Researcher: A helical leucine, in a hydrophobic patch bordered by charged residues, marks this site on RelE, an addiction module toxin from Atopobiaceae.

The target is: MAYDVTYTEPAELDKERIVAYLVLEKQSRQAAERFLADVDHVVENLANMPKTYSAVTDGRAAEAGYRKAGFSSYVALYRVLDKTVEIDRIFHAKQDYARLL

The starting binder, a nanobody, is: QLQLVESGGGLVQAGGSMRLSCAASGTISLDRMGWHRQAPGKQRELVARIGKRLIYYDDSVKGRFTISRDNTKNTVYLQMNSLKVEDTAVYYCAAISYRHYGGSYGVFAYWGQGTQVTVSS

Backbone model:
């Protein structure tokens, strides 16, 4: 049975911000579409294999059970709850995402 | 085919209020609509964006500006209160439409031509 994958409100805003940046500011429809396709691939993996990506190993994020899924130059931070995967944040891999939690 | 038409800009004294409107001419569903602004000699910056459930504001306008949308008319508004001289800029309407085909996404972006807002001291 596949897991339900959901987004928190911050994660939805992160996704929207990245798409808008790519398509409106960088004027790259192709980059925005690739990003969305990559996100869909991660979501499919999480629905079928929620623990396939690495657990966060440090600090309060590790204590809260966060995992990180890297794709292209981005990272999705998520948790596996009951029969649900919750995506909490999505941001560029060079950002210090431990500070954003 | 699709056009974004801004209206409502002009000259206003500092501390005043102004309401911008942006109407989409067409039948395409717009998933996100928002406002960007470009002051003279500066880069264009996001001011506010409204989606289905979520609204974003730049920190410089929080509490002073309110974005809203009339989905029946495909129109977005920006109510600007407590205007400051630094709010002087050309304001651009922007929109994003998603299309789904065969399990893929099409992401389309649209810009308006802009409307001048000038805040005088």
């Amino acid at each position: 049975m596949a897991y339900d994958v959901t987004y928190t409100e911050p994660a939805e805003l992160d996704k929207e911000r990245i798409v808008a940046y790519l398509v409106l500011e960088k004027q790259s429809r192709q980059a925005a579409e690739r990003f969305l396709a990559d996100v869909d691939h991660v979501v499919e993996n999480l629905a079928n294999m929620p623990k396939t990506y690495s657990a966060v190993t440090d600090g309060r994020a590790a204590e809260a059970g966060y995992r990180k899924a890297g794709f292209s130059s981005y990272v999705a931070l998520y948790r596996v709850l009951d029969k649900t995967v919750e995506i909490d944040r999505i941001f560029h891999a060079k950002q210090d995402y431990a500070r954003l939690l | 085919q699709l056009q974004l038409v801004e209206s409502g800009g002009g000259l206003v004294q500092a501390g005043g209020s102004m309401r911008l409107s942006c109407a989409a001419s067409g039948t395409i569903s717009l998933d996100r609509m928002g406002w960007h602004r470009q002051a003279p000699g500066k880069q264009r910056e996001l001011v506010a964006r409204i989606g289905k459930r979520l609204i974003y504001y730049d920190d410089s306008v929080k509490g002073r500006f309110t974005i809203s949308r009339d989905n029946t008319k495909n129109t977005v508004y920006l109510q600007m209160n407590s205007l400051k001289v630094e709010d002087t800029a050309v304001y651009y309407c922007a929109a994003i439409s998603y299309r789904h085909y065969g399990g893929s996404y099409g992401v389309f972006a649209y810009w308006g031509q802009g409307t001048q807002v000038t805040v005088s001291s």

Modeller: All structures and outcomes here are computed, reflecting predicted interface quality without experimental support. Numbering runs sequentially along each chain rather than by an antibody scheme. Every replacement is made in the binder, on the best design so far, called the baseline.

Researcher: In CDR2, Arg49 grazes target Arg17 and Ala20, and Arg53 forms a salt bridge with target Glu12. In CDR3, Val107 rests against target Val23, Ala32 and Glu33, with a backbone hydrogen bond to Glu33. What does R49Y/R53H/V107Y do to affinity?

Modeller: It sharply reduces predicted affinity, and no reliable complex emerges. Lost positive charge or crowding at position 107 could be responsible, but this step cannot separate them.

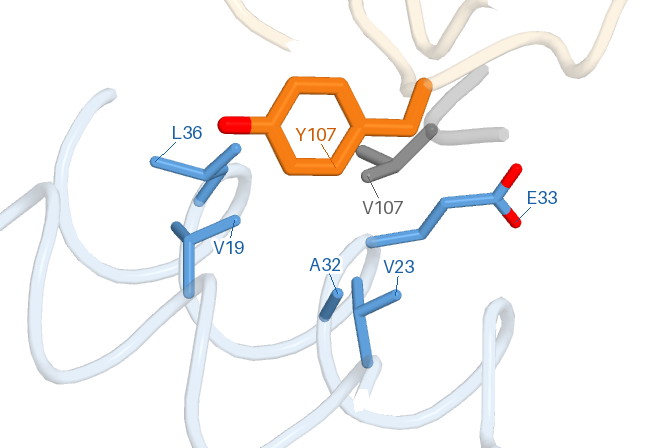
V107Y near target Val23, Ala32 and Glu33, with the old side chain gray, the new one orange and target residues blue. Dashes in these pictures mark polar contacts in a single prediction; the description keeps to bonds found in a majority of the models.

Researcher: After R53Y alone, replacing the partner of target Glu12, does binding go down?

Modeller: Yes, predicted binding falls steeply, and the binder's placement becomes uncertain. This acidic end of the helix probably favors a long, positive side chain, which tyrosine cannot imitate.

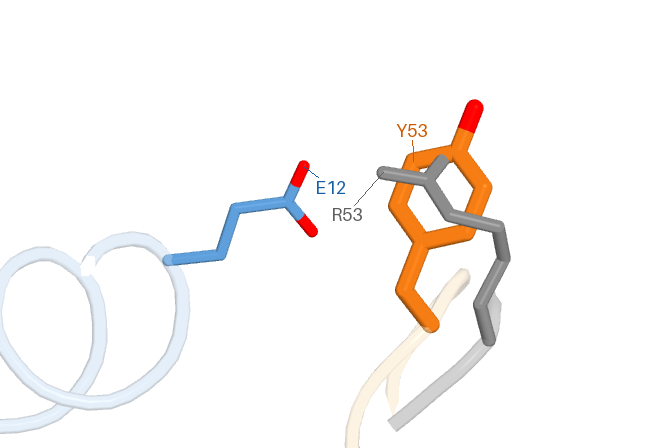
R53Y laid onto the earlier design's pose, beside target Glu12.

Researcher: Gly106 in CDR3 only brushes target Glu33. Does G106I weaken or strengthen binding?

Modeller: It strengthens predicted binding and becomes the baseline. Ile106 hardly engages Glu33 either, so its own contacts don't explain the gain. Elsewhere, binder His36 meets target Leu24, Tyr56 meets target Arg17, and Tyr98 hydrogen-bonds to target Glu16, while binder Phe108 and Ala109 lose packing. Replacing a flexible glycine may steady the loop.

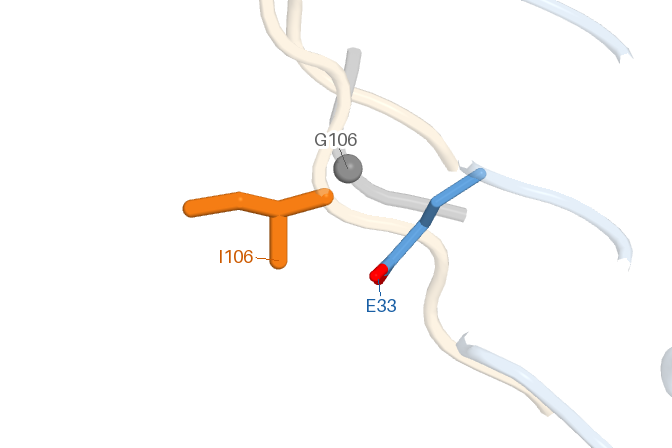
G106I beside target Glu33.

Researcher: Arg32 in CDR1 makes a salt bridge with target Glu16. If the binder carried R32Y, would binding get stronger?

Modeller: Yes, it is predicted to, and this becomes the baseline. Tyr32 lies against target Ala20 and Leu24, while binder His36 leaves Leu24. Binder Arg49 shifts onto target Arg17 and hydrogen-bonds to the backbone of target Leu13. The benefit may lie in removing a long, charged side chain from the edge of a hydrophobic patch.

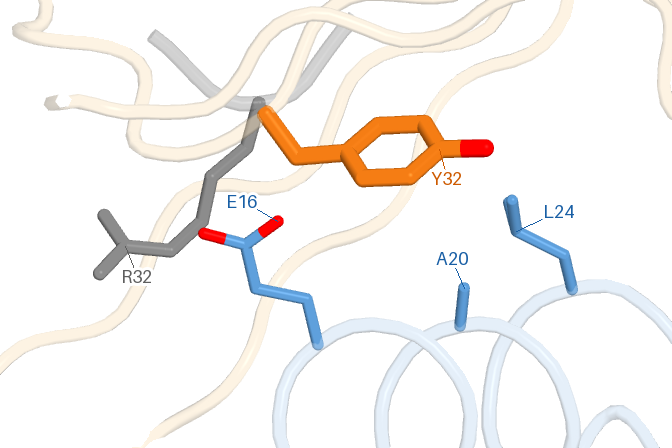
R32Y among target Glu16, Ala20 and Leu24.

Researcher: Val107 still sits against target Val23, Ala32 and Glu33. What does V107H do to affinity?

Modeller: It greatly reduces predicted affinity, leaving no dependable pose. A polar ring is probably a poor fit for this small space between the target's helices.

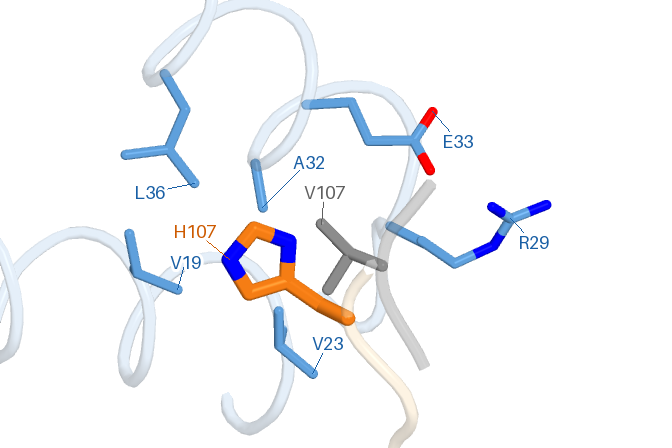
V107H near target Val23, Ala32 and Glu33.

Researcher: Tyr32 covers target Ala20 and Leu24. After Y32T, does binding drop?

Modeller: No, predicted binding stays about level, and the baseline keeps tyrosine. Thr32 just skims target Glu16, and binder Arg49 loses its bond to target Leu13. The ring's packing therefore looks dispensable, suggesting that the earlier gain comes from removing arginine.

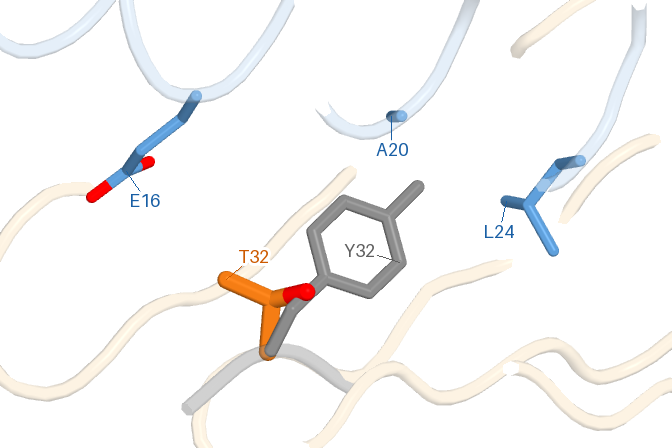
Y32T with target Glu16, Ala20 and Leu24.

Researcher: Tyr105 in CDR3 lies along target Glu33, Leu36, Ala37 and Asp40, hydrogen-bonding to Asp40. Does Y105T weaken or strengthen binding?

Modeller: It weakens modelled binding. Thr105 keeps only faint contact with Glu33 and Leu36. Although it has a hydroxyl, it seems too short to cover the helix or reach Asp40.

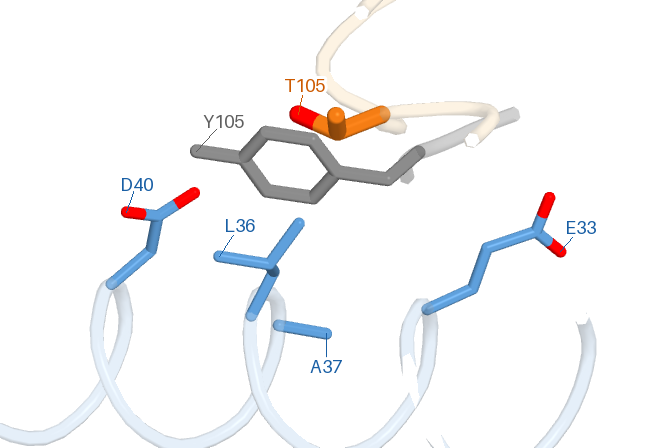
Y105T beside target Glu33, Leu36, Ala37 and Asp40.

Researcher: Tyr32 contacts target Ala20 and Leu24, Gly51 in CDR2 grazes target Glu16, and Ile106 grazes target Glu33. With Y32F/G51Q/I106F, would binding get stronger?

Modeller: No, it is predicted to weaken greatly. Phe32 and Gln51 both press against Glu16, while Phe106 remains peripheral. Binder Arg53 loses its bridge to target Glu12, and Arg49 its bond to target Leu13. Crowding around Glu16 may displace CDR2, though no single replacement can be blamed.

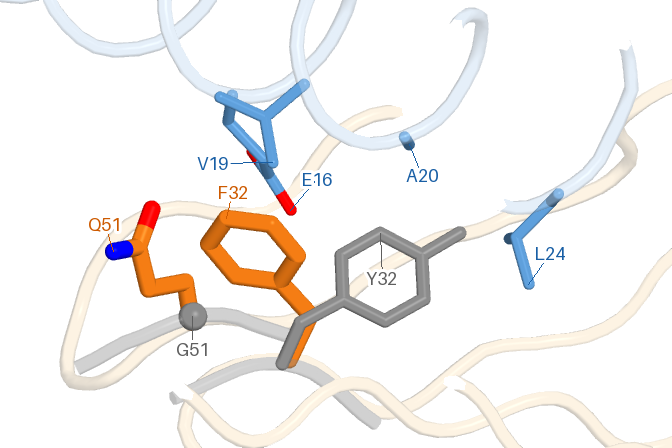
Y32F and G51Q near target Glu16, Val19, Ala20 and Leu24.

Researcher: Leu54 in CDR2 contacts target Glu9, Glu12 and Leu13. In CDR3, Ile96 covers target Ala20, Val23 and Leu24, and Ile106 brushes target Glu33. What does L54R/I96A/I106G do to affinity?

Modeller: It cuts predicted affinity severely, with no trustworthy pose. Stripping hydrophobic packing from both loops while restoring a flexible glycine is a plausible combined cause.

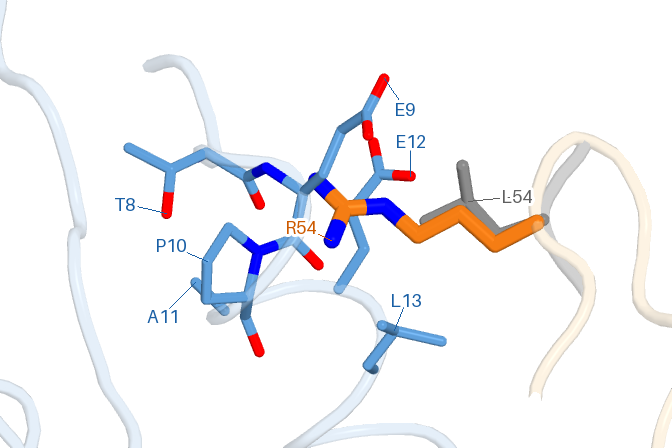
L54R laid onto the earlier design's pose, near target Glu9, Glu12 and Leu13.

Researcher: Tyr105 spans the target helix from Glu33 to Asp40, Ile106 skims Glu33, and Ala109 in CDR3 touches target Val23. After Y105R/I106G/A109D, does binding go down?

Modeller: Yes, drastically in the prediction, which settles on no convincing complex. Losing the ring, loosening the loop and placing a charge beside valine could each contribute.

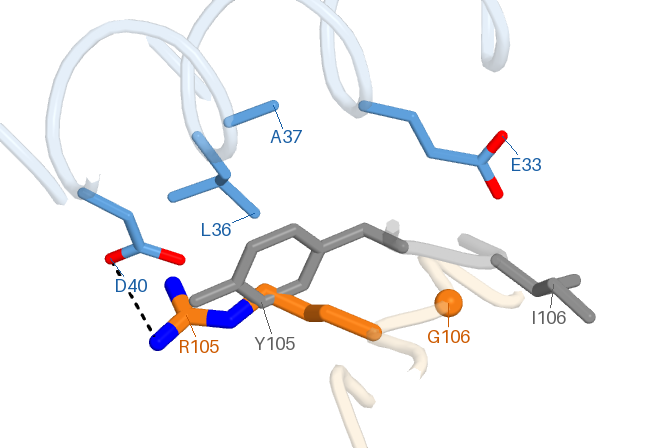
Y105R and I106G with target Glu33, Leu36, Ala37 and Asp40.

Researcher: Ile96 sits on target Ala20, Val23 and Leu24. Does I96Y weaken or strengthen binding?

Modeller: It weakens predicted binding. Tyr96 keeps those partners, adds target Val19 and hydrogen-bonds to the backbone of target Glu16. However, binder Tyr32 moves from the hydrophobic patch to Glu16, and Arg49 loses its bond to target Leu13. The larger ring probably fits less comfortably despite touching more.

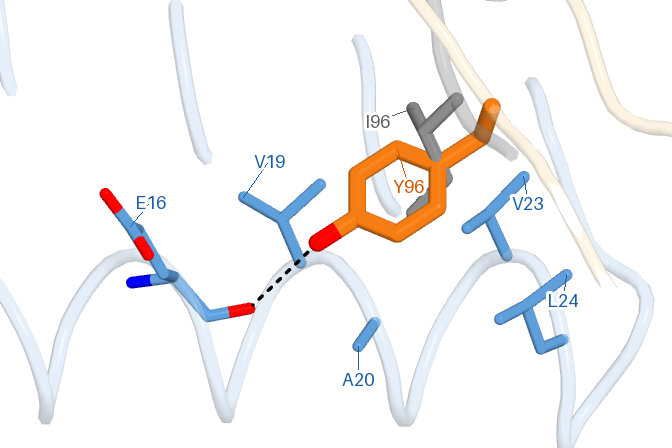
I96Y among target Glu16, Val19, Ala20, Val23 and Leu24.

Researcher: Phe108 in CDR3 scarcely reaches target Arg29. If the binder carried F108W, would binding get stronger?

Modeller: No, expected binding stays about the same, so phenylalanine remains. Trp108 is just as marginal, suggesting that extra ring area has little to cover here. Binder Tyr32 and Arg49 lose the same contacts as in the previous step, so those losses alone need not be costly.

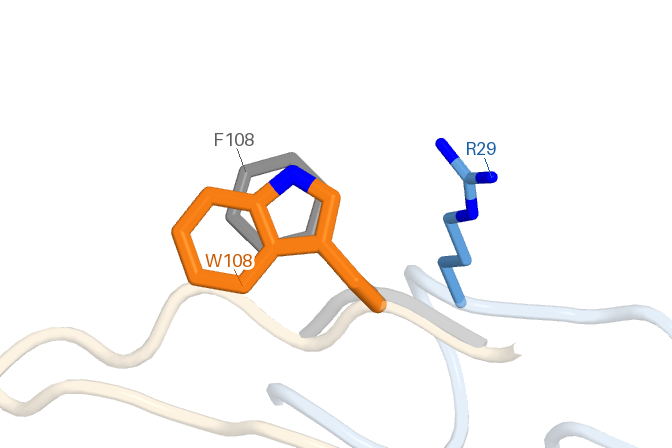
F108W beside target Arg29.

Researcher: Ile55 in CDR2 grazes target Leu13, Ile96 covers the patch around target Val23, and Tyr105 bonds to target Asp40. What does I55L/I96Y/Y105N do to affinity?

Modeller: It lowers computed affinity heavily, and the pose is unresolved. I96Y and shortening residue 105 are each unfavorable separately, so their costs may add. The effect of I55L is unknown.

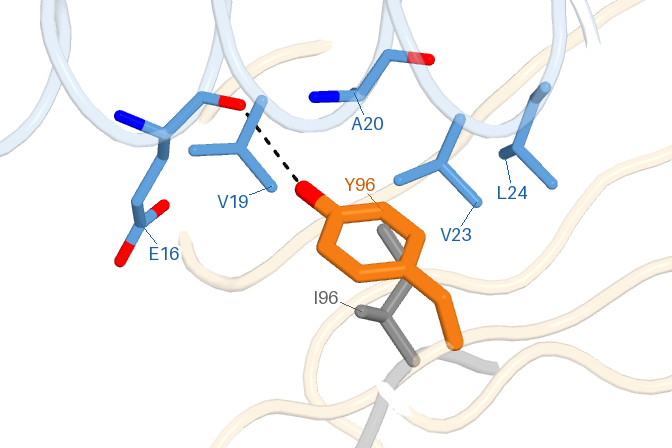
I96Y near target Glu16, Ala20, Val23 and Leu24.

Researcher: Tyr105 bonds to target Asp40, Val107 nestles against target Val23, Ala32 and Glu33, and Phe108 brushes target Arg29. After Y105F/V107A/F108L, does binding fall?

Modeller: Yes, predicted binding falls a long way, with no credible placement. Removing the hydroxyl while shrinking nearby side chains may leave CDR3 too little grip.

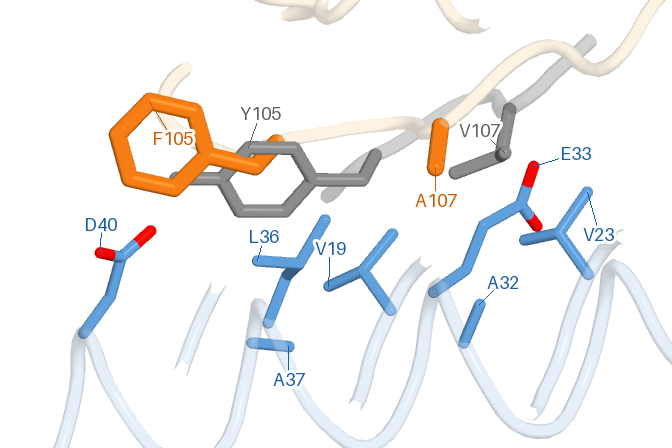
V107A and Y105F with target Val23, Ala32, Glu33, Leu36 and Asp40.

Researcher: Ile106 makes only glancing contact with target Glu33. Does I106K weaken or strengthen binding?

Modeller: Neither; predicted binding is about steady, and isoleucine stays. Lys106 forms no salt bridge with Glu33, and binder Arg49 loses its bond to target Leu13. That such different side chains fare alike fits a role in loop shape.

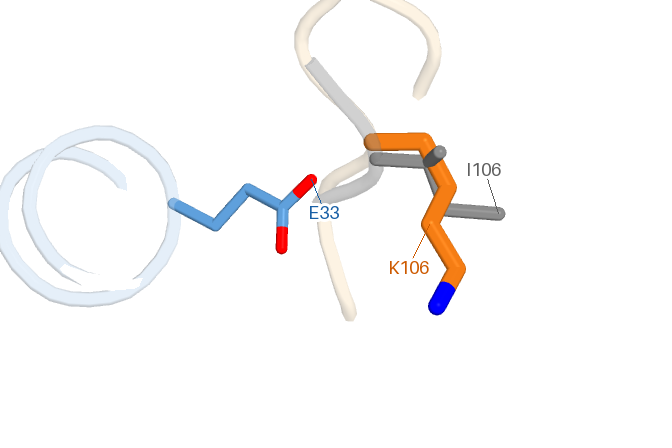
I106K beside target Glu33.

Researcher: Would V107A alone, at the valine touching target Val23, Ala32 and Glu33, make binding stronger?

Modeller: No, modelled binding weakens instead. Ala107 retains its packing and backbone hydrogen bond with Glu33 but loses Val23 and Ala32, and binder Tyr32 and Arg49 shift again. Alanine apparently underfills a space that histidine may overfill.

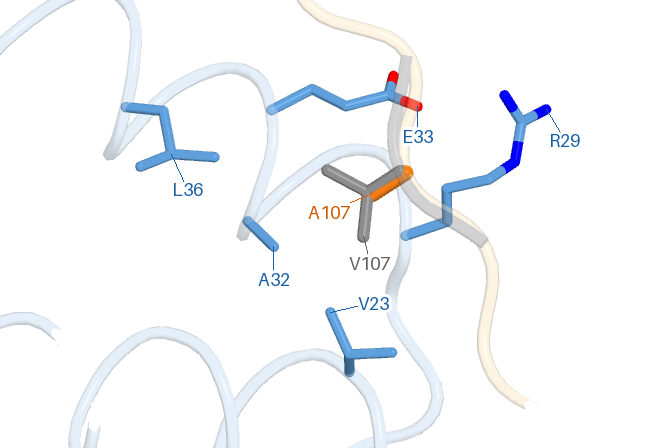
V107A among target Val23, Ala32 and Glu33.

Researcher: Ala109 rests on target Val23. What does A109W do to affinity?

Modeller: It reduces predicted affinity sharply, and no reliable arrangement remains. There is probably too little room for tryptophan where the loop passes close to the target.

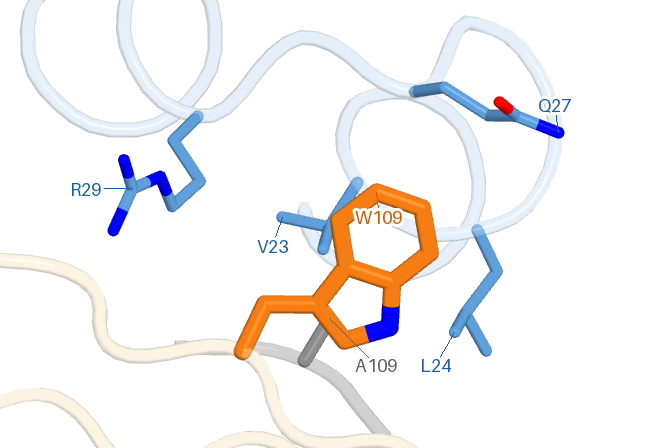
A109W near target Val23, Leu24, Gln27 and Arg29.

Researcher: Tyr32 lies on target Ala20 and Leu24, while Ile55 and Tyr56 in CDR2 lightly touch target Leu13. After Y32T/I55D/Y56D, does binding go down?

Modeller: No, predicted binding goes up, making this the baseline. Asp56 forms a salt bridge with target Arg17, Asp55 has no lasting contact, and Thr32 skims target Glu16. Binder Arg49 leaves target Leu13 and Arg17 for Ala20 and a bridge with Glu25. Binder His36 returns to target Leu24, and Arg53 loses its bridge to target Glu12. Since Y32T alone is neutral, better charge pairing is a likely explanation, though neither aspartate is isolated.

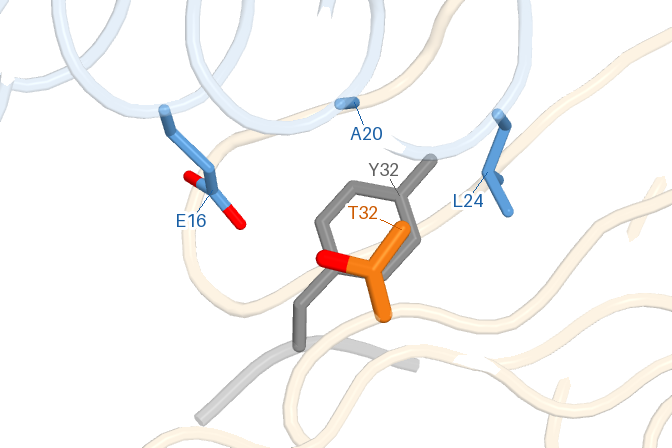
Y32T beside target Glu16, Ala20 and Leu24.

Researcher: Binder Thr32, Ile106 and Phe108 graze target Glu16, Glu33 and Arg29, respectively. With T32K/I106N/F108Q, would binding get stronger?

Modeller: No, it is predicted to weaken. Lys32 bridges to Glu16, while Asn106 and Gln108 stay marginal. Binder Arg53 regains its bridge to target Glu12, but Arg49 loses its bridge to target Glu25, and Lys52 its backbone bond to target Glu16. A positive residue at binder position 32 may again be unhelpful, although the accompanying replacements could also matter.

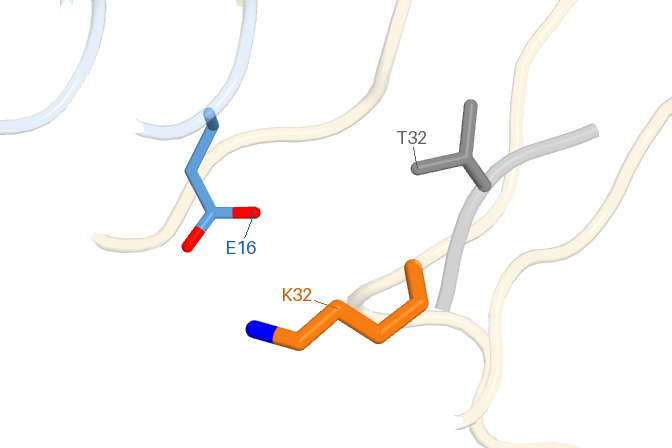
T32K beside target Glu16.

Researcher: Which design ranks highest overall?

Modeller: The one carrying R32T/I55D/Y56D/G106I relative to the start. Its predicted binding is far better, and its interface is modelled with confidence.

Its sequence is: QLQLVESGGGLVQAGGSMRLSCAASGTISLDTMGWHRQAPGKQRELVARIGKRLDDYDDSVKGRFTISRDNTKNTVYLQMNSLKVEDTAVYYCAAISYRHYGGSYIVFAYWGQGTQVTVSS

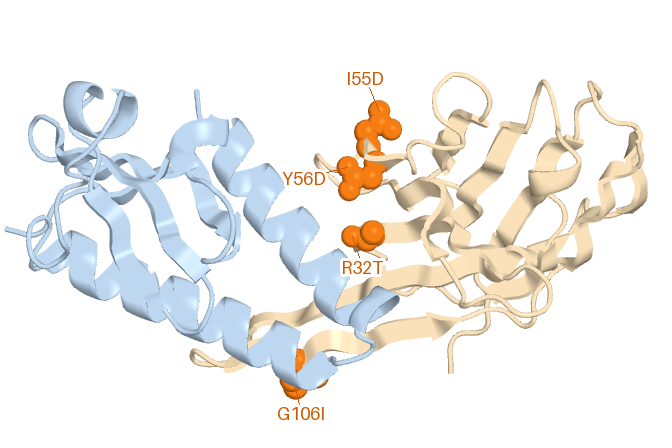
The final complex, with the target pale blue, the binder pale orange and side chains that differ from the start as orange spheres.

Researcher: What does this target want from a binder?

Modeller: The predictions favor compact hydrophobic side chains over target Ala20, Val23 and Leu24. Binder Ile96 and Val107 supply these, with His36, Ala94 and Trp111 also surrounding Leu24. Binder Tyr105 adds a ring along the neighboring helix and a hydrogen bond to target Asp40.

Around that core, they favor complementary charges: binder Arg53 with target Glu9 or Glu12, Asp56 with target Arg17, and Arg49 with target Glu25. Binder position 32 does well with neutral threonine or tyrosine, and position 106 with isoleucine or lysine in place of glycine.

They disfavor bulky rings at binder positions 96, 107 and 109, shortening Tyr105 or Val107, and exchanging Arg53 for an aromatic residue. An added salt bridge or hydrogen bond appears to help only when the surrounding interface still fits.